# Editing a minibinder against bacterial thioredoxin

The target, a bacterial thioredoxin: MIKFLDFYADWCGPCKAMAPIVKELEKGYEGKVEFQKIDVEAESEMAGKFGIMNIPTYVILKNDKELDRKSAAMPKEMLKNWIDSHL

The starting design, a 68-residue minibinder: NIDYKKAMREFLKQGIKDRREARRKIRVALELYKETGDEAYLLFAMNAAEKFGFSMDEYMRIYREVFN

Co-folded model of the target and the binder:
Amino acid sequence: MIKFLDFYADWCGPCKAMAPIVKELEKGYEGKVEFQKIDVEAESEMAGKFGIMNIPTYVILKNDKELDRKSAAMPKEMLKNWIDSHL
Amino acid sequence: NIDYKKAMREFLKQGIKDRREARRKIRVALELYKETGDEAYLLFAMNAAEKFGFSMDEYMRIYREVFN
């Protein structure tokens, strides 16, 4: 099982720019990747557990084990290709 | 200096003719975003990187050089 974690905050400008991009991407992964948005202020323990230092941060998990992470606002196709590389 | 920022904005208004120019404009746009907080520059950089087929490694290198 592949999970895509999206660590964000409402005050984060780059996160706001990425929100529609991530939402659009999720449509193409139904049944393949579970997307989970994590508000670092509301879920500070989860953010701490993953050692989130910057937002947005995207983490790919397979069977609850971290495979990779990226901390940047990035183009839709770049993010898509990165997710696909871990499937 | 204000003249420097104005020159950078004018540079971004010009069309992008090749990948080398796209790389330069991605950097300039990210720098303008860093200095101004105007998300239009971030979107410009992201759109240019996608349109001209930048890899994750290429884009992340530029991004990190700007934001450390």
């Amino acid at each position: 099982m592949i999970k895509f974690l999206d660590f964000y905050a409402d005050w984060c400008g780059p996160c706001k720019a990425m929100a529609p991009i991530v939402k659009e991407l999720e449509k193409g992964y139904e049944g393949k990747v579970e997307f989970q948005k994590i508000d670092v202020e509301a879920e500070s323990e989860m953010a701490g557990k993953f050692g989130i230092m910057n937002i947005p941060t995207y983490v790919i998990l397979k069977n609850d084990k971290e495979l990779d992470r990226k901390s940047a606002a990035m183009p839709k196709e770049m993010l898509k290709n990165w997710i696909d590389s871990h499937l | 200096n204000i003249d420097y920022k104005k020159a950078m904005r004018e540079f971004l208004k010009q069309g992008i003719k090749d990948r080398r120019e796209a790389r330069r404009k991605i950097r300039v746009a990210l720098e303008l975003y860093k200095e101004t907080g105007d998300e239009a520059y971030l979107l410009f950089a992201m759109n240019a990187a996608e349109k001209f087929g930048f890899s994750m490694d290429e884009y992340m290198r530029i991004y990190r050089e700007v934001f450390n």

The site centres on a target loop running through S71, A72, A73, M74 and P75. Around it lie the target's K70 on a strand, P14 and A17 on one helix, and E77, M78 and W82 on another. The binder faces this surface mainly with helices 3 and 4.

All structures and outcomes here come from computer predictions, with nothing measured. Each step edits the best design so far, the parent, and is compared with it.

## Step 1: E39→Q

Q: E39, on binder helix 3, rests against the target's G13. What does E39→Q do?

A: The design ranks higher and becomes the parent. Q39 hydrogen-bonds to the backbone of G13, and binder Y63 gains contact with target A73. Glutamine can donate a hydrogen bond where charged glutamate cannot, which probably explains the gain.

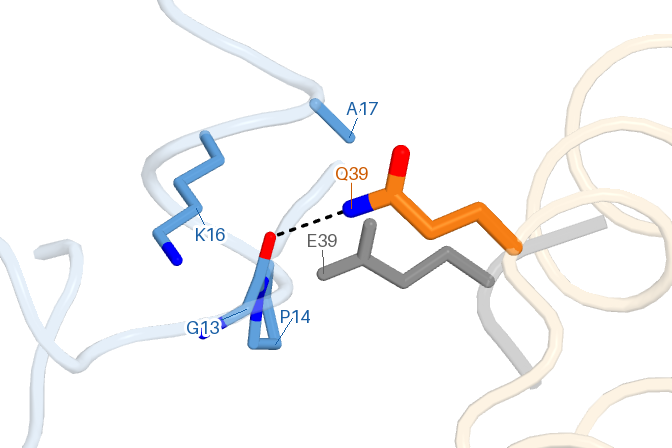
E39→Q beside target G13, P14, K16 and A17, with the old side chain gray, the new one orange and target residues blue. These views use one predicted model apiece and draw its polar contacts as dashes; the text follows the consensus of the predictions, so the two can differ.

## Step 2: L42→V

Q: L42, on binder helix 3, touches the target's P14 and A73. How does L42→V fare?

A: It ranks lower, so leucine stays. The variant has no reliable placement on the target, but valine may be too short to bridge those residues.

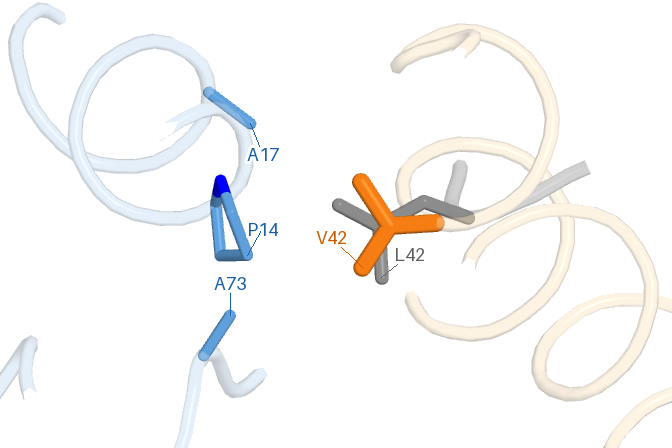
L42→V near target P14, A17 and A73.

## Step 3: M60→S

Q: On binder helix 4, M60 lies against the target's A72. What follows from M60→S?

A: The ranking is lower, and the parent stands. The predicted complex is uncertain; small, polar serine plausibly leaves bare the surface that methionine covers.

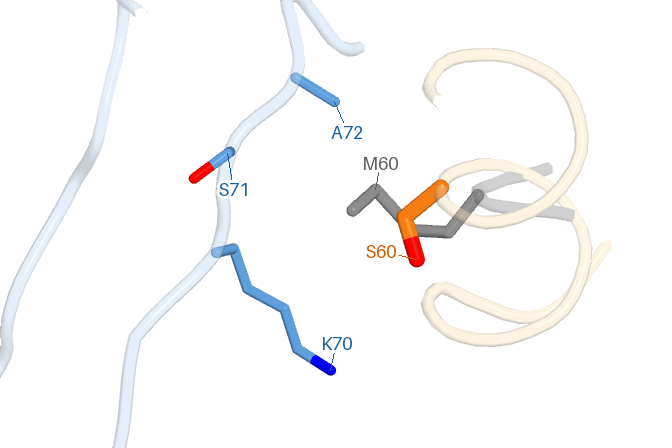
M60→S near target K70, S71 and A72.

## Step 4: S55→Y

Q: S55, in a binder loop, grazes the target's M78. What happens with S55→Y?

A: This variant ranks higher and is carried forward. Y55 also only grazes M78, so the contacts do not explain the gain.

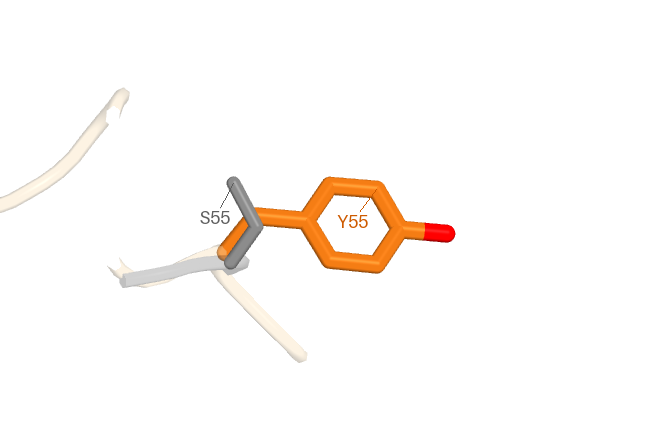
S55→Y, with no target residue close enough to draw.

## Step 5: Q39→E

Q: Binder Q39 hydrogen-bonds to the backbone of target G13. What does Q39→E do with Y55 in place?

A: It ranks far lower, and Q39 is kept. Glutamate still touches G13 but loses the hydrogen bond. As in step 1, a neutral amide seems to suit this spot better than an acid.

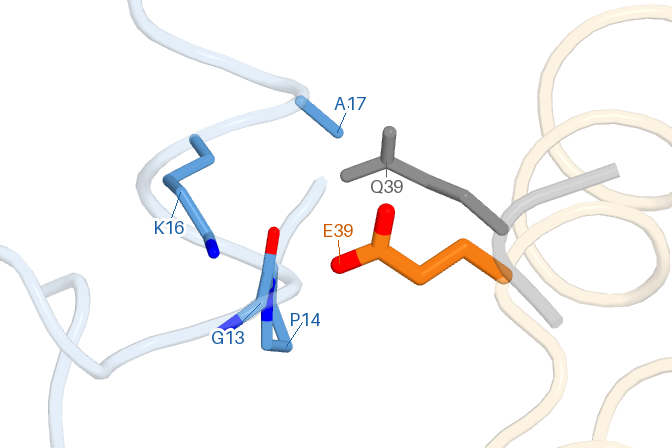
Q39→E beside target G13, P14, K16 and A17.

## Step 6: L42→S + M60→R + Y63→T

Q: Binder L42 touches target P14 and A73, and binder M60 touches target K70 and A72. Y63, on binder helix 4, covers target A72 and A73 and hydrogen-bonds to the latter's backbone. How does L42→S + M60→R + Y63→T compare?

A: Far lower, leaving the parent in place. No dependable pose emerges. Lost nonpolar packing is a likely cause, and arginine may be unwelcome near target K70, but the effects cannot be separated.

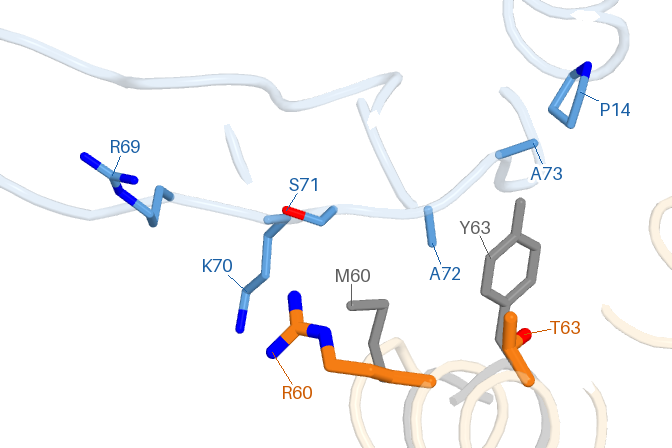
M60→R + Y63→T laid onto the parent's pose, near target P14 and R69 through A73.

## Step 7: A49→K

Q: A49, on binder helix 3, just reaches the target's P75. What comes of A49→K?

A: The design ranks far lower and is dropped. Its position on the target is unresolved. A long, charged lysine may not fit beside this nonpolar patch.

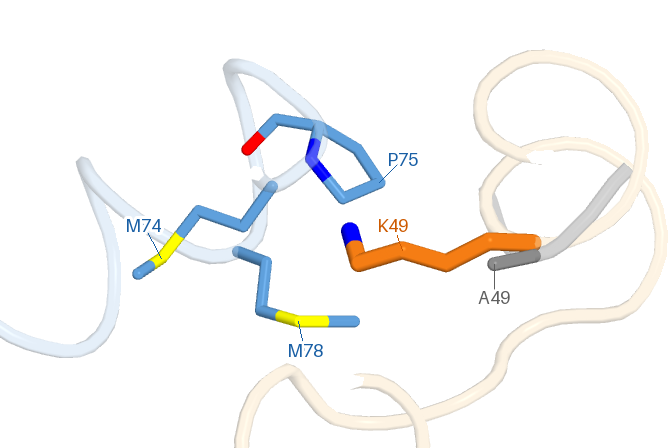
A49→K laid onto the parent's pose, near target M74, P75 and M78.

## Step 8: M46→L + M56→D

Q: M46, on binder helix 3, lies along target A73, M74 and P75. M56, on binder helix 4, nestles among target K70, M74, M78 and W82. What is the effect of M46→L + M56→D?

A: The pair ranks far lower, so both methionines stay. The prediction settles on no clear arrangement. Burying aspartate among mostly nonpolar side chains is probably costly, though branched leucine could also contribute.

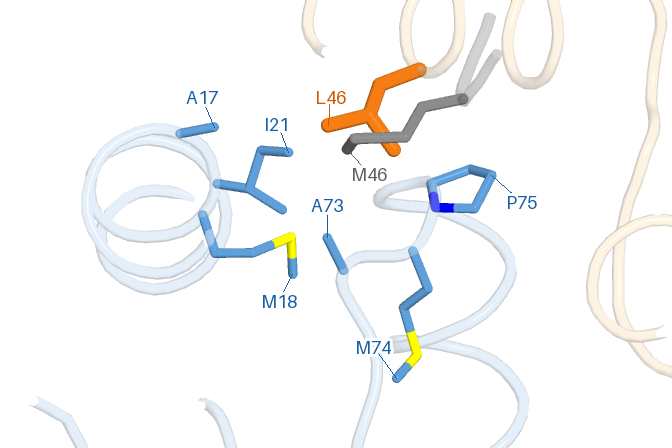
M46→L near target A17, M18, I21, A73, M74 and P75.

## Step 9: Y55→S + Y59→W

Q: Binder Y55 skims target M78. Y59, on binder helix 4, contacts target A73, M74, P75 and M78 and hydrogen-bonds to the A73 backbone. Where does Y55→S + Y59→W land?

A: It ranks higher and becomes the parent. W59 keeps the same partners and the hydrogen bond, while S55 still skims M78. This design differs from the step 1 design only at position 59 and outranks it, which points to tryptophan. Its broader ring may cover the loop more fully.

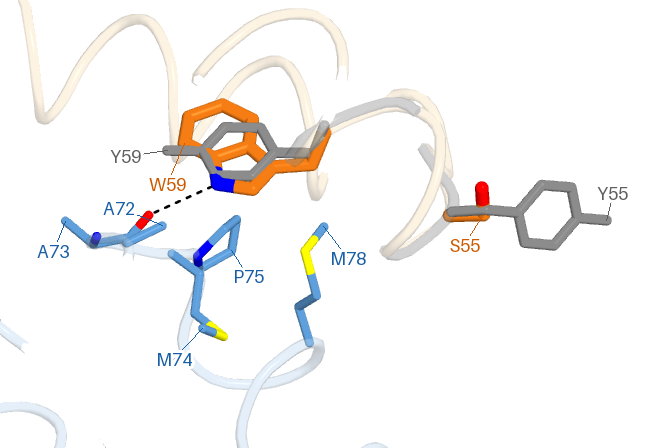
Y55→S + Y59→W with target A72, A73, M74, P75 and M78.

## Step 10: Q39→D + E50→Y

Q: Binder Q39 hydrogen-bonds to target G13. E50, on binder helix 3, touches target P75 and the similarly charged E77. What does Q39→D + E50→Y bring?

A: A lower ranking, so neither edit is kept. D39 hardly reaches G13 and makes no hydrogen bond, while Y50 touches E77 but loses P75. Either loss could outweigh any relief of charge repulsion.

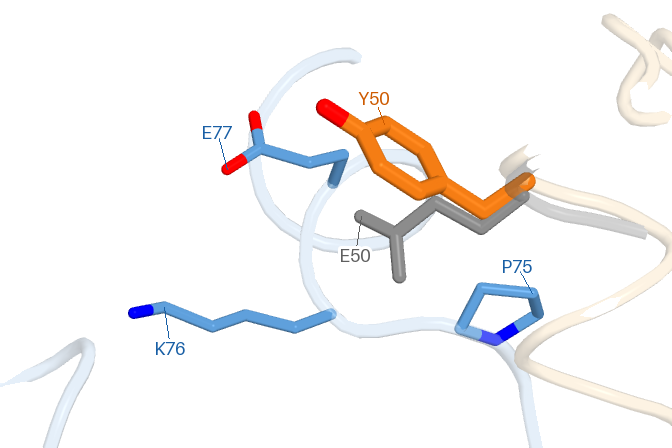
E50→Y near target P75, K76 and E77.

## Step 11: L42→K + E50→L + M60→S

Q: Binder L42 meets target P14 and A73, binder E50 meets target P75 and E77, and binder M60 meets target A72. How does L42→K + E50→L + M60→S do?

A: It ranks far lower and is discarded, with no trustworthy pose. M60→S already ranks lower alone, and lysine at 42 puts charge where nonpolar packing seems preferred. Any effect of L50 is hidden.

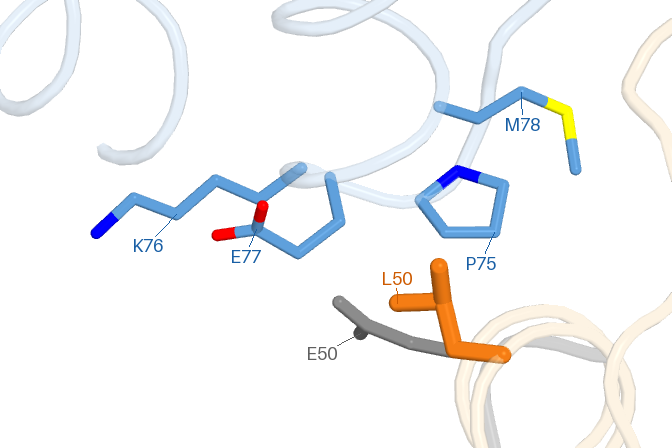
E50→L laid onto the parent's pose, near target P75, K76, E77 and M78.

## Step 12: E50→Y + Y63→V

Q: Binder E50 sits against target P75 and E77. Binder Y63 contacts target A72 and A73 and hydrogen-bonds to the A73 backbone. What results from E50→Y + Y63→V?

A: The variant ranks far lower, and the parent holds. Its contacts cannot be read reliably. Valine lacks tyrosine's reach and hydroxyl, a plausible cause, but Y50 may share the responsibility.

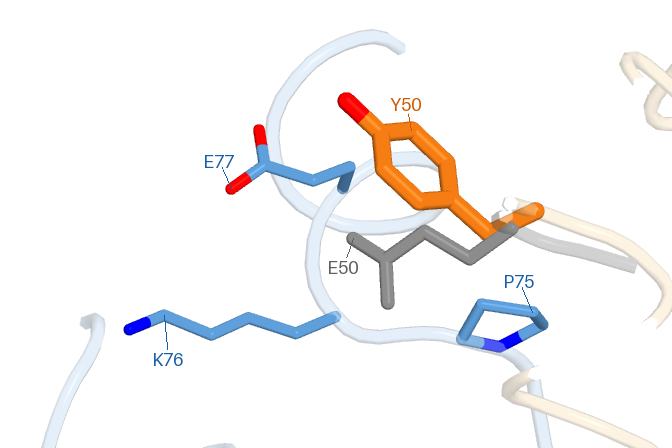
E50→Y beside target P75, K76 and E77.

## Step 13: W59→F

Q: Binder W59 lies against target A73, M74, P75 and M78, with a hydrogen bond to the A73 backbone. What does W59→F change?

A: The design ranks far lower, so W59 remains. No convincing complex is predicted. Phenylalanine is aromatic but lacks the hydrogen-bond donor that tyrosine and tryptophan share, suggesting that a ring alone is not enough here.

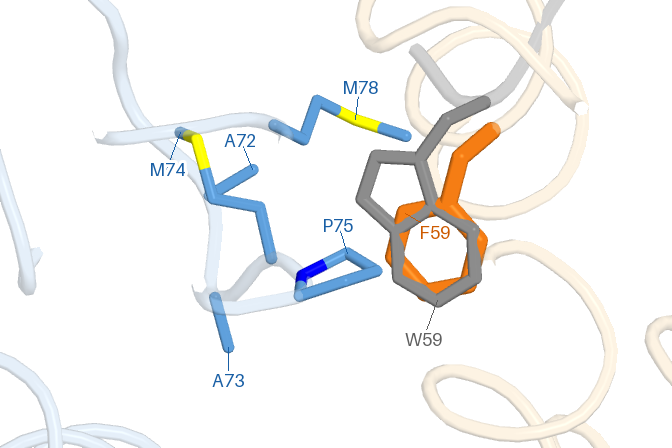
W59→F laid onto the parent's pose, near target A72 through P75 and M78.

## Step 14: Y33→F + M46→F + W59→V

Q: Y33, on binder helix 2, touches target P14, and binder M46 touches target M74 and P75. Binder W59 contacts the target loop and M78 and hydrogen-bonds to A73. How does Y33→F + M46→F + W59→V rank?

A: Far lower, and all three edits are dropped. The pose is uncertain. Losing both ring and donor at 59 is a likely cause given step 13, although a rigid phenylalanine at 46 might also crowd the interface.

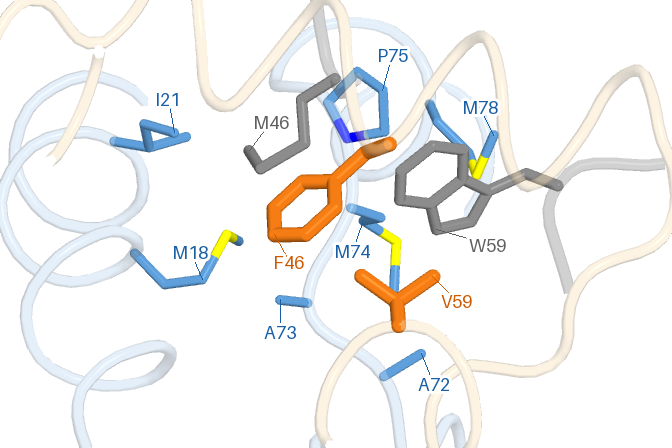
M46→F + W59→V near target M18, I21, A72 through P75 and M78.

## Step 15: Y4→E + E50→I

Q: Y4, on binder helix 1, makes no consistent target contact. Binder E50 touches target P75 and the acidic E77. What happens with Y4→E + E50→I?

A: The pair ranks higher and is carried forward. E4 has no lasting contact either, while I50 touches target P75, E77 and now M78. Swapping charge repulsion for nonpolar packing is a likely reason, though neither edit is tested alone.

Other contacts shift too. Binder Q39 loses its hydrogen bond to target G13 and meets A17, and binder L42 loses target P14 and A73. Binder M46 gains target A73, and binder M60 gains target K70.

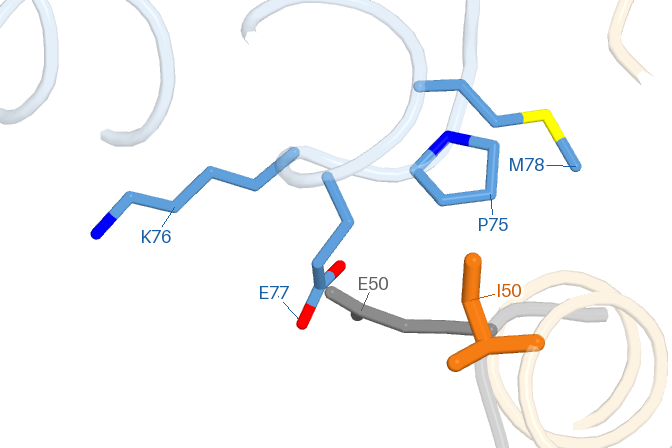
E50→I near target P75, K76, E77 and M78.

## Step 16: Y33→S + D38→E + R64→Q

Q: Binder Y33 touches target P14 and, in this parent, hydrogen-bonds to the G13 backbone. The binder's D38, in a loop, and R64, on helix 4, have no stable target partners. What does Y33→S + D38→E + R64→Q do?

A: It ranks higher, giving a new parent. S33 and E38 make no persistent contact, and Q64 only brushes target S71. However, binder L42 regains target P14, and binder F67 joins it there. A smaller residue at 33 may let them settle against the proline, but no single edit can be credited.

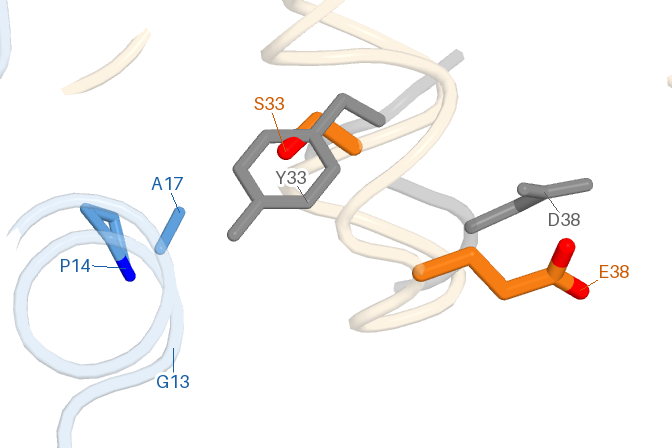
Y33→S + D38→E with target G13, P14 and A17.

## Step 17: M46→L + M56→D

Q: Binder M46 lines target A73, M74 and P75, while binder M56 contacts target K70, M74, M78 and W82. How does M46→L + M56→D fare in this parent?

A: It ranks far lower, as in step 8, and is not kept. Again there is no reliable pose. The intervening edits apparently cannot make up for disturbing this nonpolar contact area.

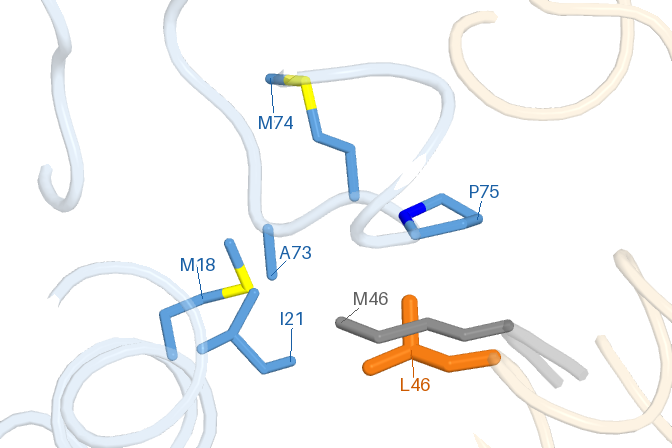
M46→L near target M18, I21, A73, M74 and P75.

## The resulting design

The best design comes from step 16. It ranks far higher than the start, and its interface is confidently predicted. It carries Y4→E + Y33→S + D38→E + E39→Q + E50→I + Y59→W + R64→Q.

Its sequence: NIDEKKAMREFLKQGIKDRREARRKIRVALELSKETGEQAYLLFAMNAAIKFGFSMDEWMRIYQEVFN

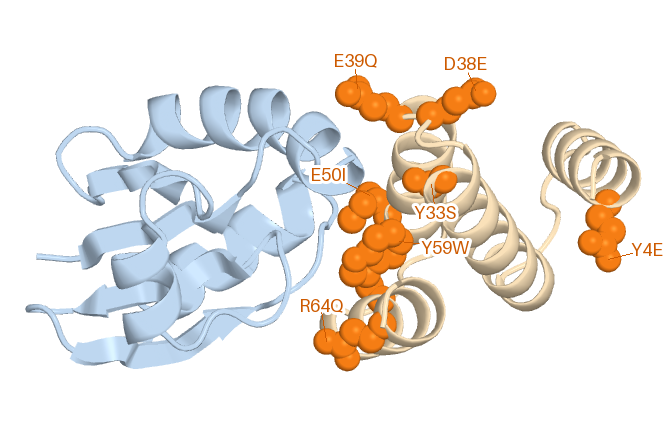
The whole final complex, with the target pale blue, the binder pale orange and side chains that differ from the start as orange spheres.

## What this target wants from a binder

The predictions favor nonpolar cover over the target's A72 to P75 loop and M78, together with hydrogen bonds to the A73 backbone. Binder position 59 does best with an aromatic side chain that can donate a hydrogen bond: tryptophan leads tyrosine, and phenylalanine ranks far below tryptophan. Binder Y63 bonds to the same target residue, though it is only ever replaced alongside other edits.

Around these, the favored binder residues are sizeable and hydrophobic. L42 meets target P14 and M60 meets target K70 and A72, and shortening either lowers the ranking. Binder M46 lines the loop, M56 sits by target M74, M78 and W82, and I50 meets target P75, E77 and M78, although the evidence for these three comes from combined edits. Binder F67 adds untested contact with target P14. At binder position 39, glutamine is favored over glutamate, even though its final contact is with target A17 and the G13 hydrogen bond is gone.

For predicted binding, avoid acids at binder position 39, lysine at 49 and loss of the donor at 59. More tentatively, avoid charge at 42 and 56, small side chains at 63, and either tyrosine or an acid at 50, next to the target's E77.